# Side-chain substitutions in a minibinder against a DUF721 protein

The target is a DUF721 domain-containing protein from a Cytophagales bacterium.

Target sequence: MAFGRNSKPTYRKSVAVTAGDAIAELLKLYQLEGKFNETFVVANWEKIMGKTISSRTEKIFFKDKLMFLKLSSSPLKKDMMLSKQTIIDLINKEAGAKVVEDVVFL

Starting binder: GISLKILRKILRAQKRGNLKVKEEGDYLVLDLDVSGDDDDDDDDVPYLTVKFKASKKARKMLKRFIKRMAKVLKKLSEEEFEKFMDEYLKALQ

The predicted pose of the binder on its target:
Amino acid sequence: MAFGRNSKPTYRKSVAVTAGDAIAELLKLYQLEGKFNETFVVANWEKIMGKTISSRTEKIFFKDKLMFLKLSSSPLKKDMMLSKQTIIDLINKEAGAKVVEDVVFL
Amino acid sequence: GISLKILRKILRAQKRGNLKVKEEGDYLVLDLDVSGDDDDDDDDVPYLTVKFKASKKARKMLKRFIKRMAKVLKKLSEEEFEKFMDEYLKALQ
């Protein structure tokens, strides 16, 4: 009884994924990675930047590697503008890739 | 393209350290141990192999992406990972 049910030779499935052409294949991979990057930064914004910044963040969105950031606090906005490169470096370090090249403060 | 169900299994396997990557000819091959997945899928098999037939450049890009995903996802709590995964799959629709 147990041998047939616990060690079925056909229980491993194989799924093949084939790109249609080289350009479409690369564009699809860029889309998958881009969405991963953007979602990771947004979903982990508080963990990356801390409560002070995350609680005062009204909007985050991306256009390519430009991150658009709207803050509810003008003093915080000014502080972050002065520390822009440090913030970019922190985000990219936590994301494990160059996700952000520049930040645009709205 | 890849189904969102298969992508979810890939992401979970990466999070749990249950994914092996190798190349076979023109394929990038992902071997997944999904035996610990607690989903309602009737296709409840313990092992899944996903093969991506792609150009050498695309396979290199995909391999690099998979390694990076594993690094960043294992730092998340289980709750943080599930939230991220749901948001990511939604963004791909």

All structures and binding effects here are computed and would need experimental confirmation.

## Asn18Lys/Arg68Asn

With Asn18Lys/Arg68Asn, the predicted association with the target deteriorates, so the starting binder remains the parent. Loop position 18 makes no lasting contact in either form. Arg68, in the binder's second helix, forms a salt bridge with target Glu33 and hydrogen bonds to target Asn37 and the Ala95 backbone. The shorter, neutral asparagine bonds only to Glu33. This reduced network may matter, but the two substitutions cannot be separated.

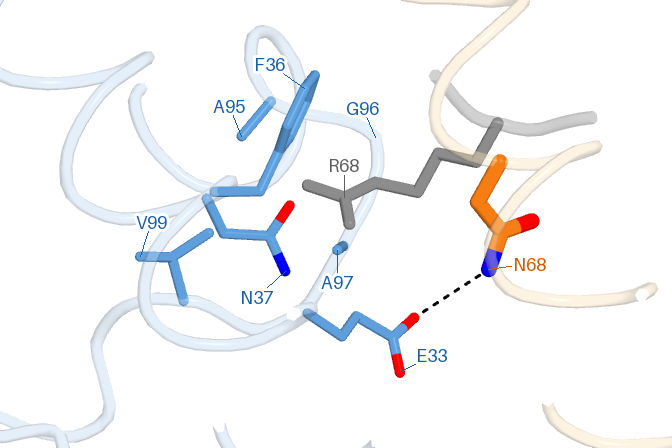
Arg68Asn near target Glu33, Asn37 and Ala95, with the old side chain gray, the new one orange and target residues blue. Here and below, any dashes link polar atoms that lie close in one sampled model; the text goes by what most predictions agree on, which may be fewer bonds.

## Asp44Gly

Versus the parent, Asp44Gly is predicted to bind equally well, and it is not kept. Neither side chain holds onto the target from this acidic loop, which suggests that the charge here is dispensable. A new backbone hydrogen bond between binder Tyr47 and target Tyr11 brings no evident benefit.

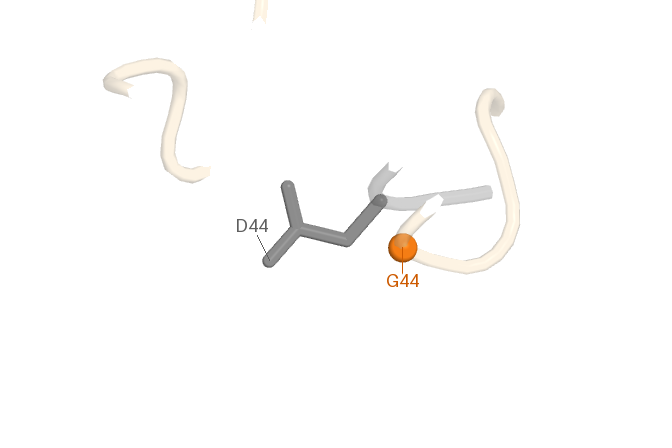
Asp44Gly, with no target residue near enough to be drawn.

## Asp43Glu/Val45Thr/Phe84Tyr

Relative to the parent, Asp43Glu/Val45Thr/Phe84Tyr makes the modelled interaction much weaker and is discarded. In the loop, Glu43 loses the salt bridge to target Lys13, while Thr45 still meets target Tyr11. Phe84, in the third helix, lies against target Phe36, Thr39, Phe40 and Ala43. Tyrosine loses the last two, and the binder shifts on the target. A hydroxyl may fit this largely nonpolar patch poorly, though the loop changes could contribute.

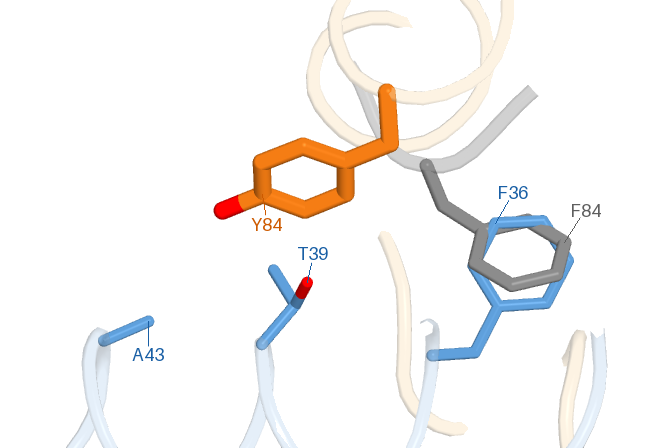
Phe84Tyr near target Phe36, Thr39 and Ala43, with the old binder superimposed on the new pose.

## Thr49Asp/Phe52Val/Glu80Asp

As for Thr49Asp/Phe52Val/Glu80Asp, the binder is expected to end up binding worse, and the parent stays. Positions 49 and 52 lie in the third strand, which pairs with a target strand. Asp49 trades a hydrogen bond to target Arg12 for a salt bridge, and helical Asp80 retains the bridge to target Lys47. Val52, however, only grazes target Val17, which phenylalanine covers. Lost hydrophobic contact is a plausible cost.

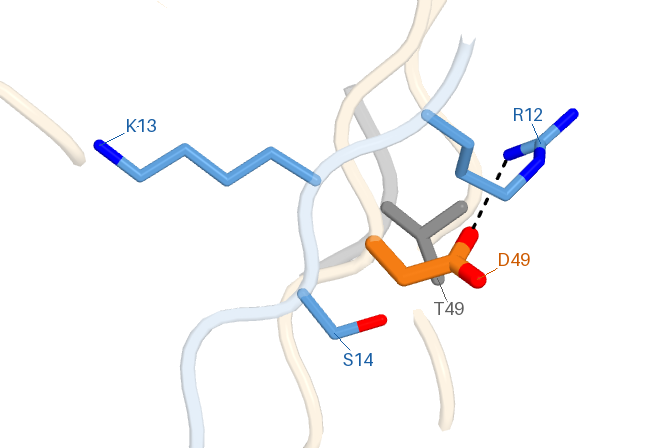
Thr49Asp beside target Arg12, Lys13 and Ser14.

## Ala54Leu

With Ala54Leu, the computed association improves, and this design becomes the parent. Position 54 sits in the loop after the third strand, where alanine scarcely reaches target Glu25. Leucine rests against it. Glutamate has nonpolar carbons beneath its charged tip, so the gain probably comes from burying more surface.

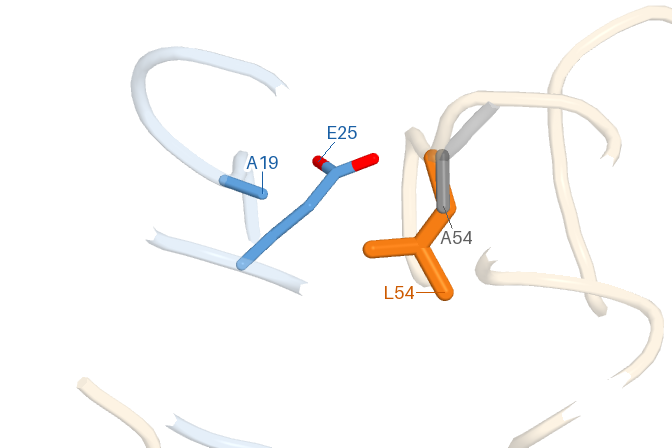
Ala54Leu near target Ala19 and Glu25.

## Tyr47Glu/Met69Ile/Ala91Gln

Versus the parent, Tyr47Glu/Met69Ile/Ala91Gln binds about equally well in the prediction and is not adopted. Tyr47 lies against target Tyr11 and Arg12 and pairs with the target backbone, whereas glutamate makes only glancing contact. In the helices, Ile69 preserves contact with target Phe36, and Gln91 stays marginal to target Lys35 and Thr39. This end of the strand may be forgiving, unless the other changes compensate.

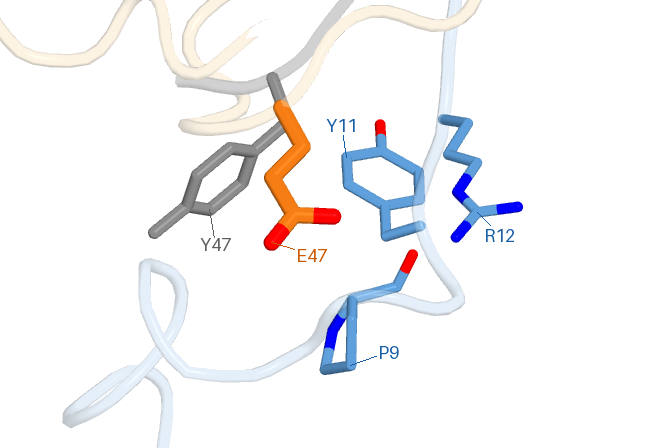
Tyr47Glu near target Pro9, Tyr11 and Arg12.

## Pro46Lys/Lys51Arg/Leu76Arg

Relative to the parent, Pro46Lys/Lys51Arg/Leu76Arg makes the predicted interaction far weaker and is rejected. Lys46 exchanges proline's packing against target Tyr11 for a backbone hydrogen bond, and Arg51 preserves strand pairing. Arg76, in the loop between the last two helices, keeps contact with target Phe40 and adds target Phe36, Asn37 and Ala95. Elsewhere, binder Asp31 and Thr49 lose their polar links to target Arg12, and binder Phe65 leaves target Phe36. Those losses may outweigh the new contacts.

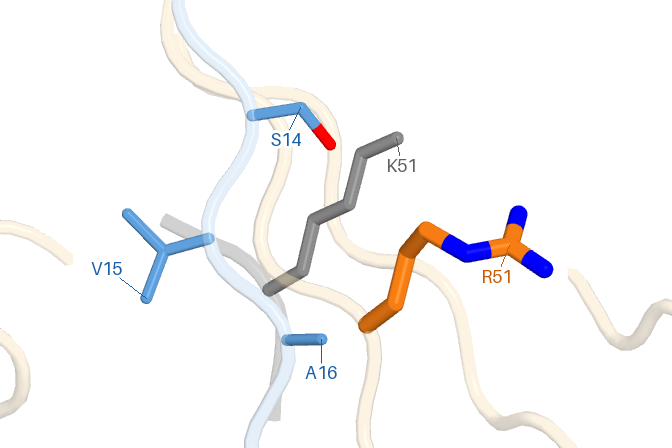
Lys51Arg beside target Ser14, Val15 and Ala16.

## Tyr47Phe

As for Tyr47Phe, the binder is modelled as binding about as well as before, and the parent is unchanged. Phenylalanine retains both the backbone pairing and the ring contacts with target Tyr11 and Arg12. The hydroxyl appears to contribute little.

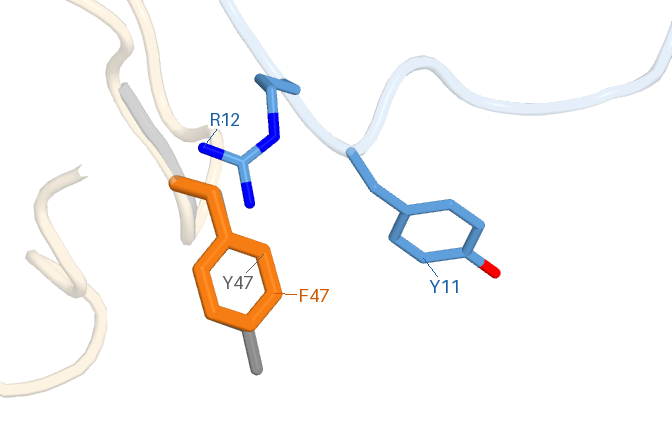
Tyr47Phe beside target Tyr11 and Arg12.

## Val50Trp

With Val50Trp, the predicted association deteriorates, so valine stays. This strand residue only brushes target Val15 and Val17, while tryptophan makes fuller contact with Val15. The contacts do not explain the decline, although so large a ring may be hard to accommodate beside the paired strands.

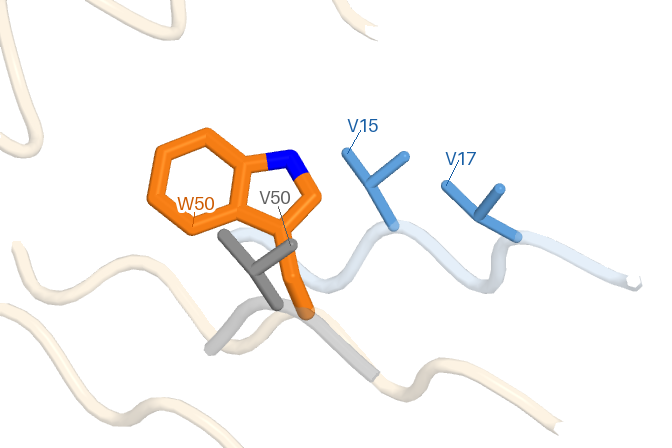
Val50Trp near target Val15 and Val17.

## Phe52Leu/Met61Val

Versus the parent, Phe52Leu/Met61Val is expected to bind equally well and is not carried forward. Leu52 maintains the contact with target Val17 that the shorter valine largely lost. Val61, in the second helix, keeps target Leu29 and Tyr30 and adds Leu26. Both positions seem to accept another hydrophobic residue that reaches its partners, even though binder Leu54 and Arg68 lose contacts.

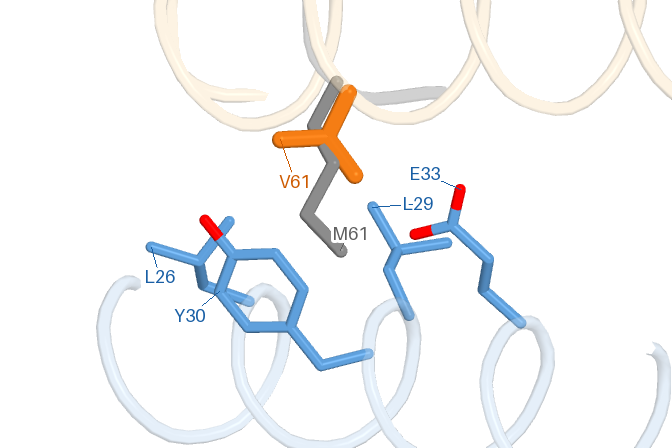
Met61Val near target Leu26, Leu29, Tyr30 and Glu33.

## Leu62Ile/Val72Pro

Relative to the parent, Leu62Ile/Val72Pro weakens the computed interaction and is dropped. Both sites are in the second helix. Ile62 withdraws from target Leu29, and Pro72 keeps target Phe40 but loses Phe36. Proline also lacks the amide hydrogen needed for helical bonding, so distortion may add to the poorer packing.

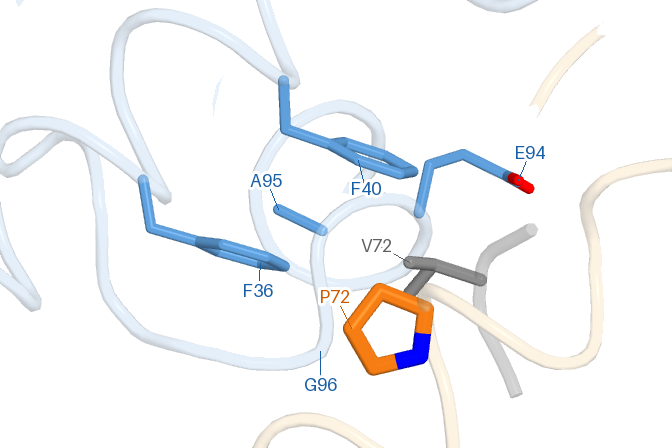
Val72Pro near target Phe36, Phe40 and Ala95.

## Thr49Gln/Glu87Leu

As for Thr49Gln/Glu87Leu, predicted binding ends up about the same, and neither substitution is kept. Gln49 preserves backbone pairing with target Lys13 and Val15 while moving its side-chain hydrogen bond from target Arg12 to Ser14. In the third helix, Glu87 only skims target Thr39, whereas leucine meets target Ala43. Together these exchanges bring no evident advantage.

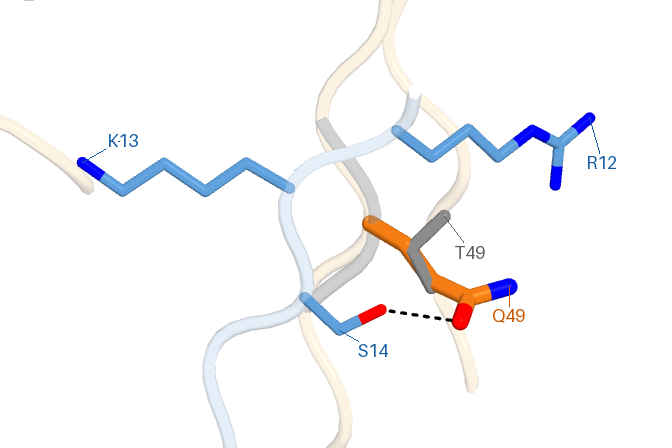
Thr49Gln beside target Arg12, Lys13 and Ser14.

## Arg68Asn/Val72Asn

With Arg68Asn/Val72Asn, the modelled association improves, making this the new parent. Asn68 gives up arginine's links to target Glu33 and Asn37 but keeps the hydrogen bond to the target Ala95 backbone. A helical turn away, Asn72 retains valine's contacts with target Phe36 and Phe40 and also bonds to that backbone. Binder Lys75 gains a bond to the target Glu94 backbone.

Short amides may suit this junction between aromatic side chains and accessible backbone. Since Arg68Asn fared worse alongside Asn18Lys, the benefit may depend on Asn72 or on the pair.

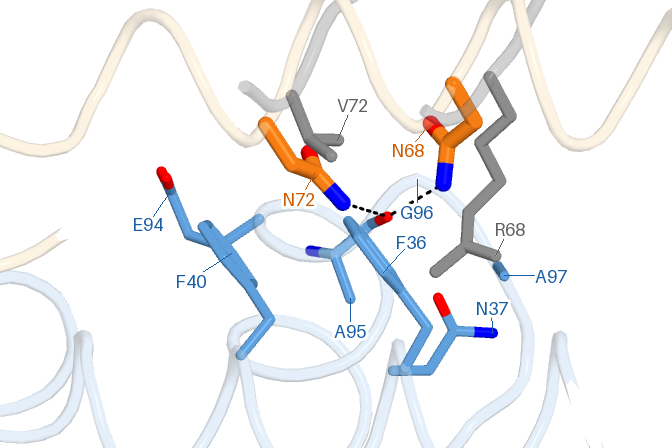
Arg68Asn/Val72Asn near target Phe36, Phe40, Glu94, Ala95 and Gly96.

## Val45Gln/Thr49Leu/Leu92Lys

Versus the parent, Val45Gln/Thr49Leu/Leu92Lys is predicted to bind worse and is set aside. Gln45 still contacts target Tyr11, but Leu49 loses the hydrogen bond to target Arg12 and the backbone pairing with target Lys13. Near the binder's C-terminus, Lys92 keeps target Leu32 but leaves target Lys35, possibly through charge repulsion. Either frayed strand pairing or reduced helix contact could account for the result.

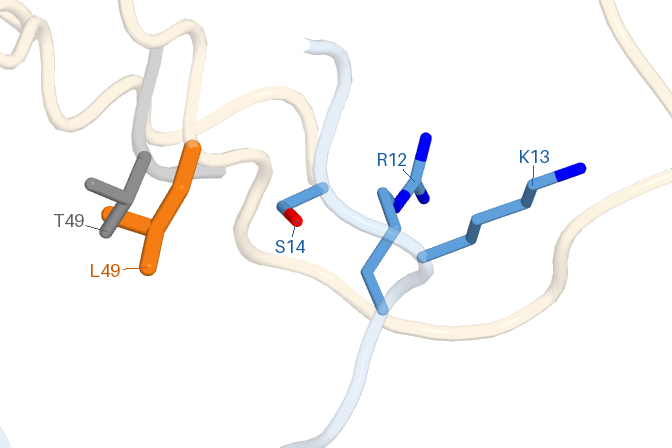
Thr49Leu beside target Arg12, Lys13 and Ser14.

## Leu76Ala

Relative to the parent, Leu76Ala makes the predicted interaction weaker, so leucine remains. Leucine reaches from its loop to target Phe40, while alanine has no stable contact. Binder Asn68 also loses its bond to target Ala95. The longer side chain probably helps seat this end of the binder against the target helix.

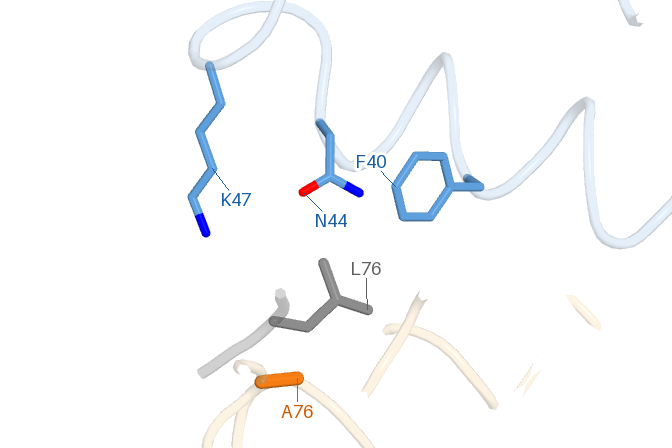
Leu76Ala near target Phe40, Asn44 and Lys47.

## Tyr47Phe/Leu76Met/Ala91Ser

As for Tyr47Phe/Leu76Met/Ala91Ser, the binder ends up with better predicted binding and becomes the parent. Phe47 keeps target Arg12 and Lys13 but loses Tyr11. Met76 lies against target Asn44 instead of Phe40, and Ser91 remains at the fringe of target Lys35 and Thr39. Tyr47Phe alone was neutral in an earlier parent, and methionine's flexible reach is a possible explanation, but no substitution can be credited individually.

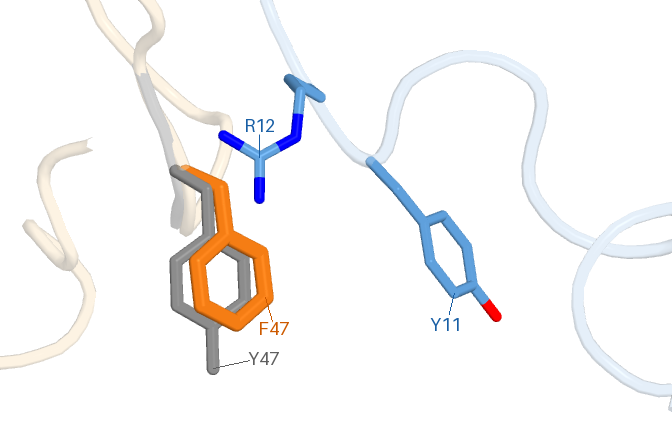
Tyr47Phe beside target Tyr11 and Arg12.

## Ile2Met/Leu11Arg

With Ile2Met/Leu11Arg, the predicted association deteriorates sharply, and the design is discarded. In the parent, Ile2 lightly contacts target Val17 and Leu32, and Leu11, in the first helix, meets target Phe36. The variant cannot be placed reliably on the target, so its contacts are unknown. A charge at a hydrophobic site could disrupt the interface or the fold, although Met2 may share responsibility.

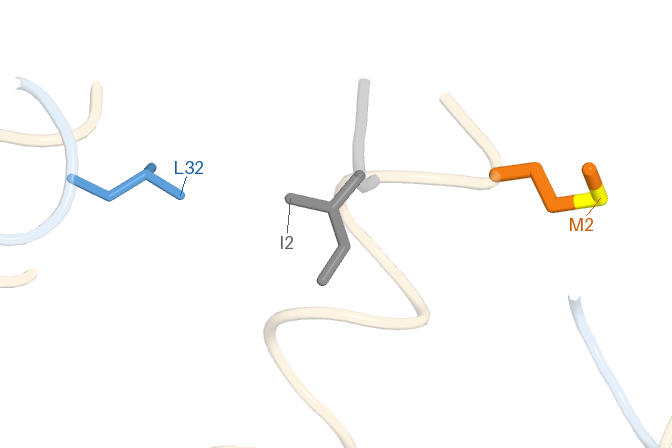
Ile2Met near target Leu32, with the variant superimposed on the parent's pose.

## Pro46His/Tyr88Leu

Versus the parent, Pro46His/Tyr88Leu binds worse in the model and is not kept. Like lysine earlier, His46 replaces packing against target Tyr11 with a backbone hydrogen bond. In the third helix, Leu88 still meets target Lys35, Phe36 and Thr39 but cannot supply tyrosine's hydrogen bond to the target Leu32 backbone. Either exchange could be costly.

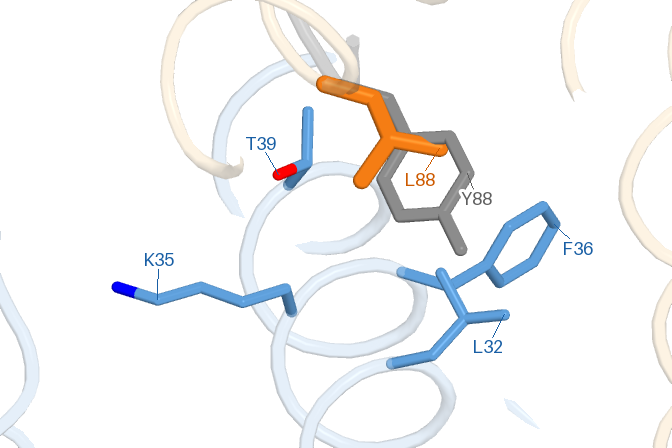
Tyr88Leu near target Leu32, Lys35, Phe36 and Thr39.

## The resulting binder

The best design carries Tyr47Phe/Ala54Leu/Arg68Asn/Val72Asn/Leu76Met/Ala91Ser. It is predicted to bind far better than the starting binder, with a confidently modelled interface.

Final binder: GISLKILRKILRAQKRGNLKVKEEGDYLVLDLDVSGDDDDDDDDVPFLTVKFKLSKKARKMLKRFIKNMAKNLKKMSEEEFEKFMDEYLKSLQ

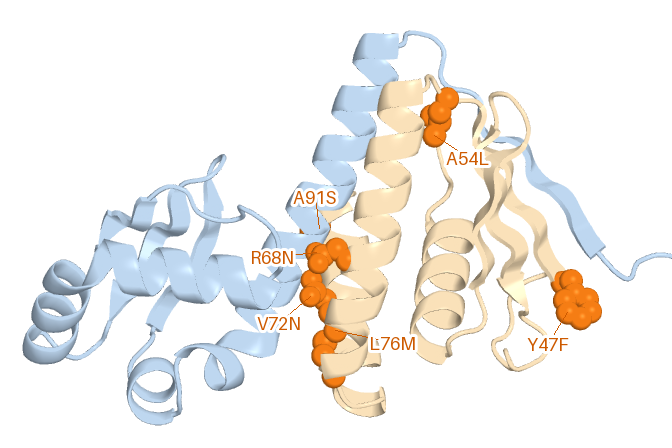
The final complex, with the target pale blue, the binder pale orange and side chains that differ from the start as orange spheres.

## What this target wants from a binder

The predictions favor a binder that pairs a strand with target Lys13, Val15 and Val17 while covering the helical surface from target Glu25 to Lys47. Along the binder strand, they favor a neutral polar residue at 49, valine over tryptophan at 50, and phenylalanine or leucine at 52. Position 47 is more tolerant. Just beyond the strand, Leu54 against target Glu25 gives the clearest individual gain.

On the helical surface, the favored binder residues are largely hydrophobic. Leu62 meets target Leu29, while Leu11, Phe65, Met69, Leu73 and Phe84 surround target Phe36, with Tyr88 adding a hydrogen bond to the target backbone. At the edge, the predictions favor Asn68 and Asn72 together against the target Ala95 backbone, and a long, uncharged side chain at 76. Salt bridges from binder Asp31, Arg64, Lys75 and Glu80 reach target Arg12, Glu33, Glu94 and Lys47, respectively.

The predictions argue most directly against tryptophan at binder position 50 and alanine at 76. Combined substitutions also caution, less certainly, against replacing Pro46 or Tyr88, or introducing Arg11, Pro72, Arg76 or Tyr84. Additional contacts alone do not ensure better predicted binding, especially when established ones are lost elsewhere.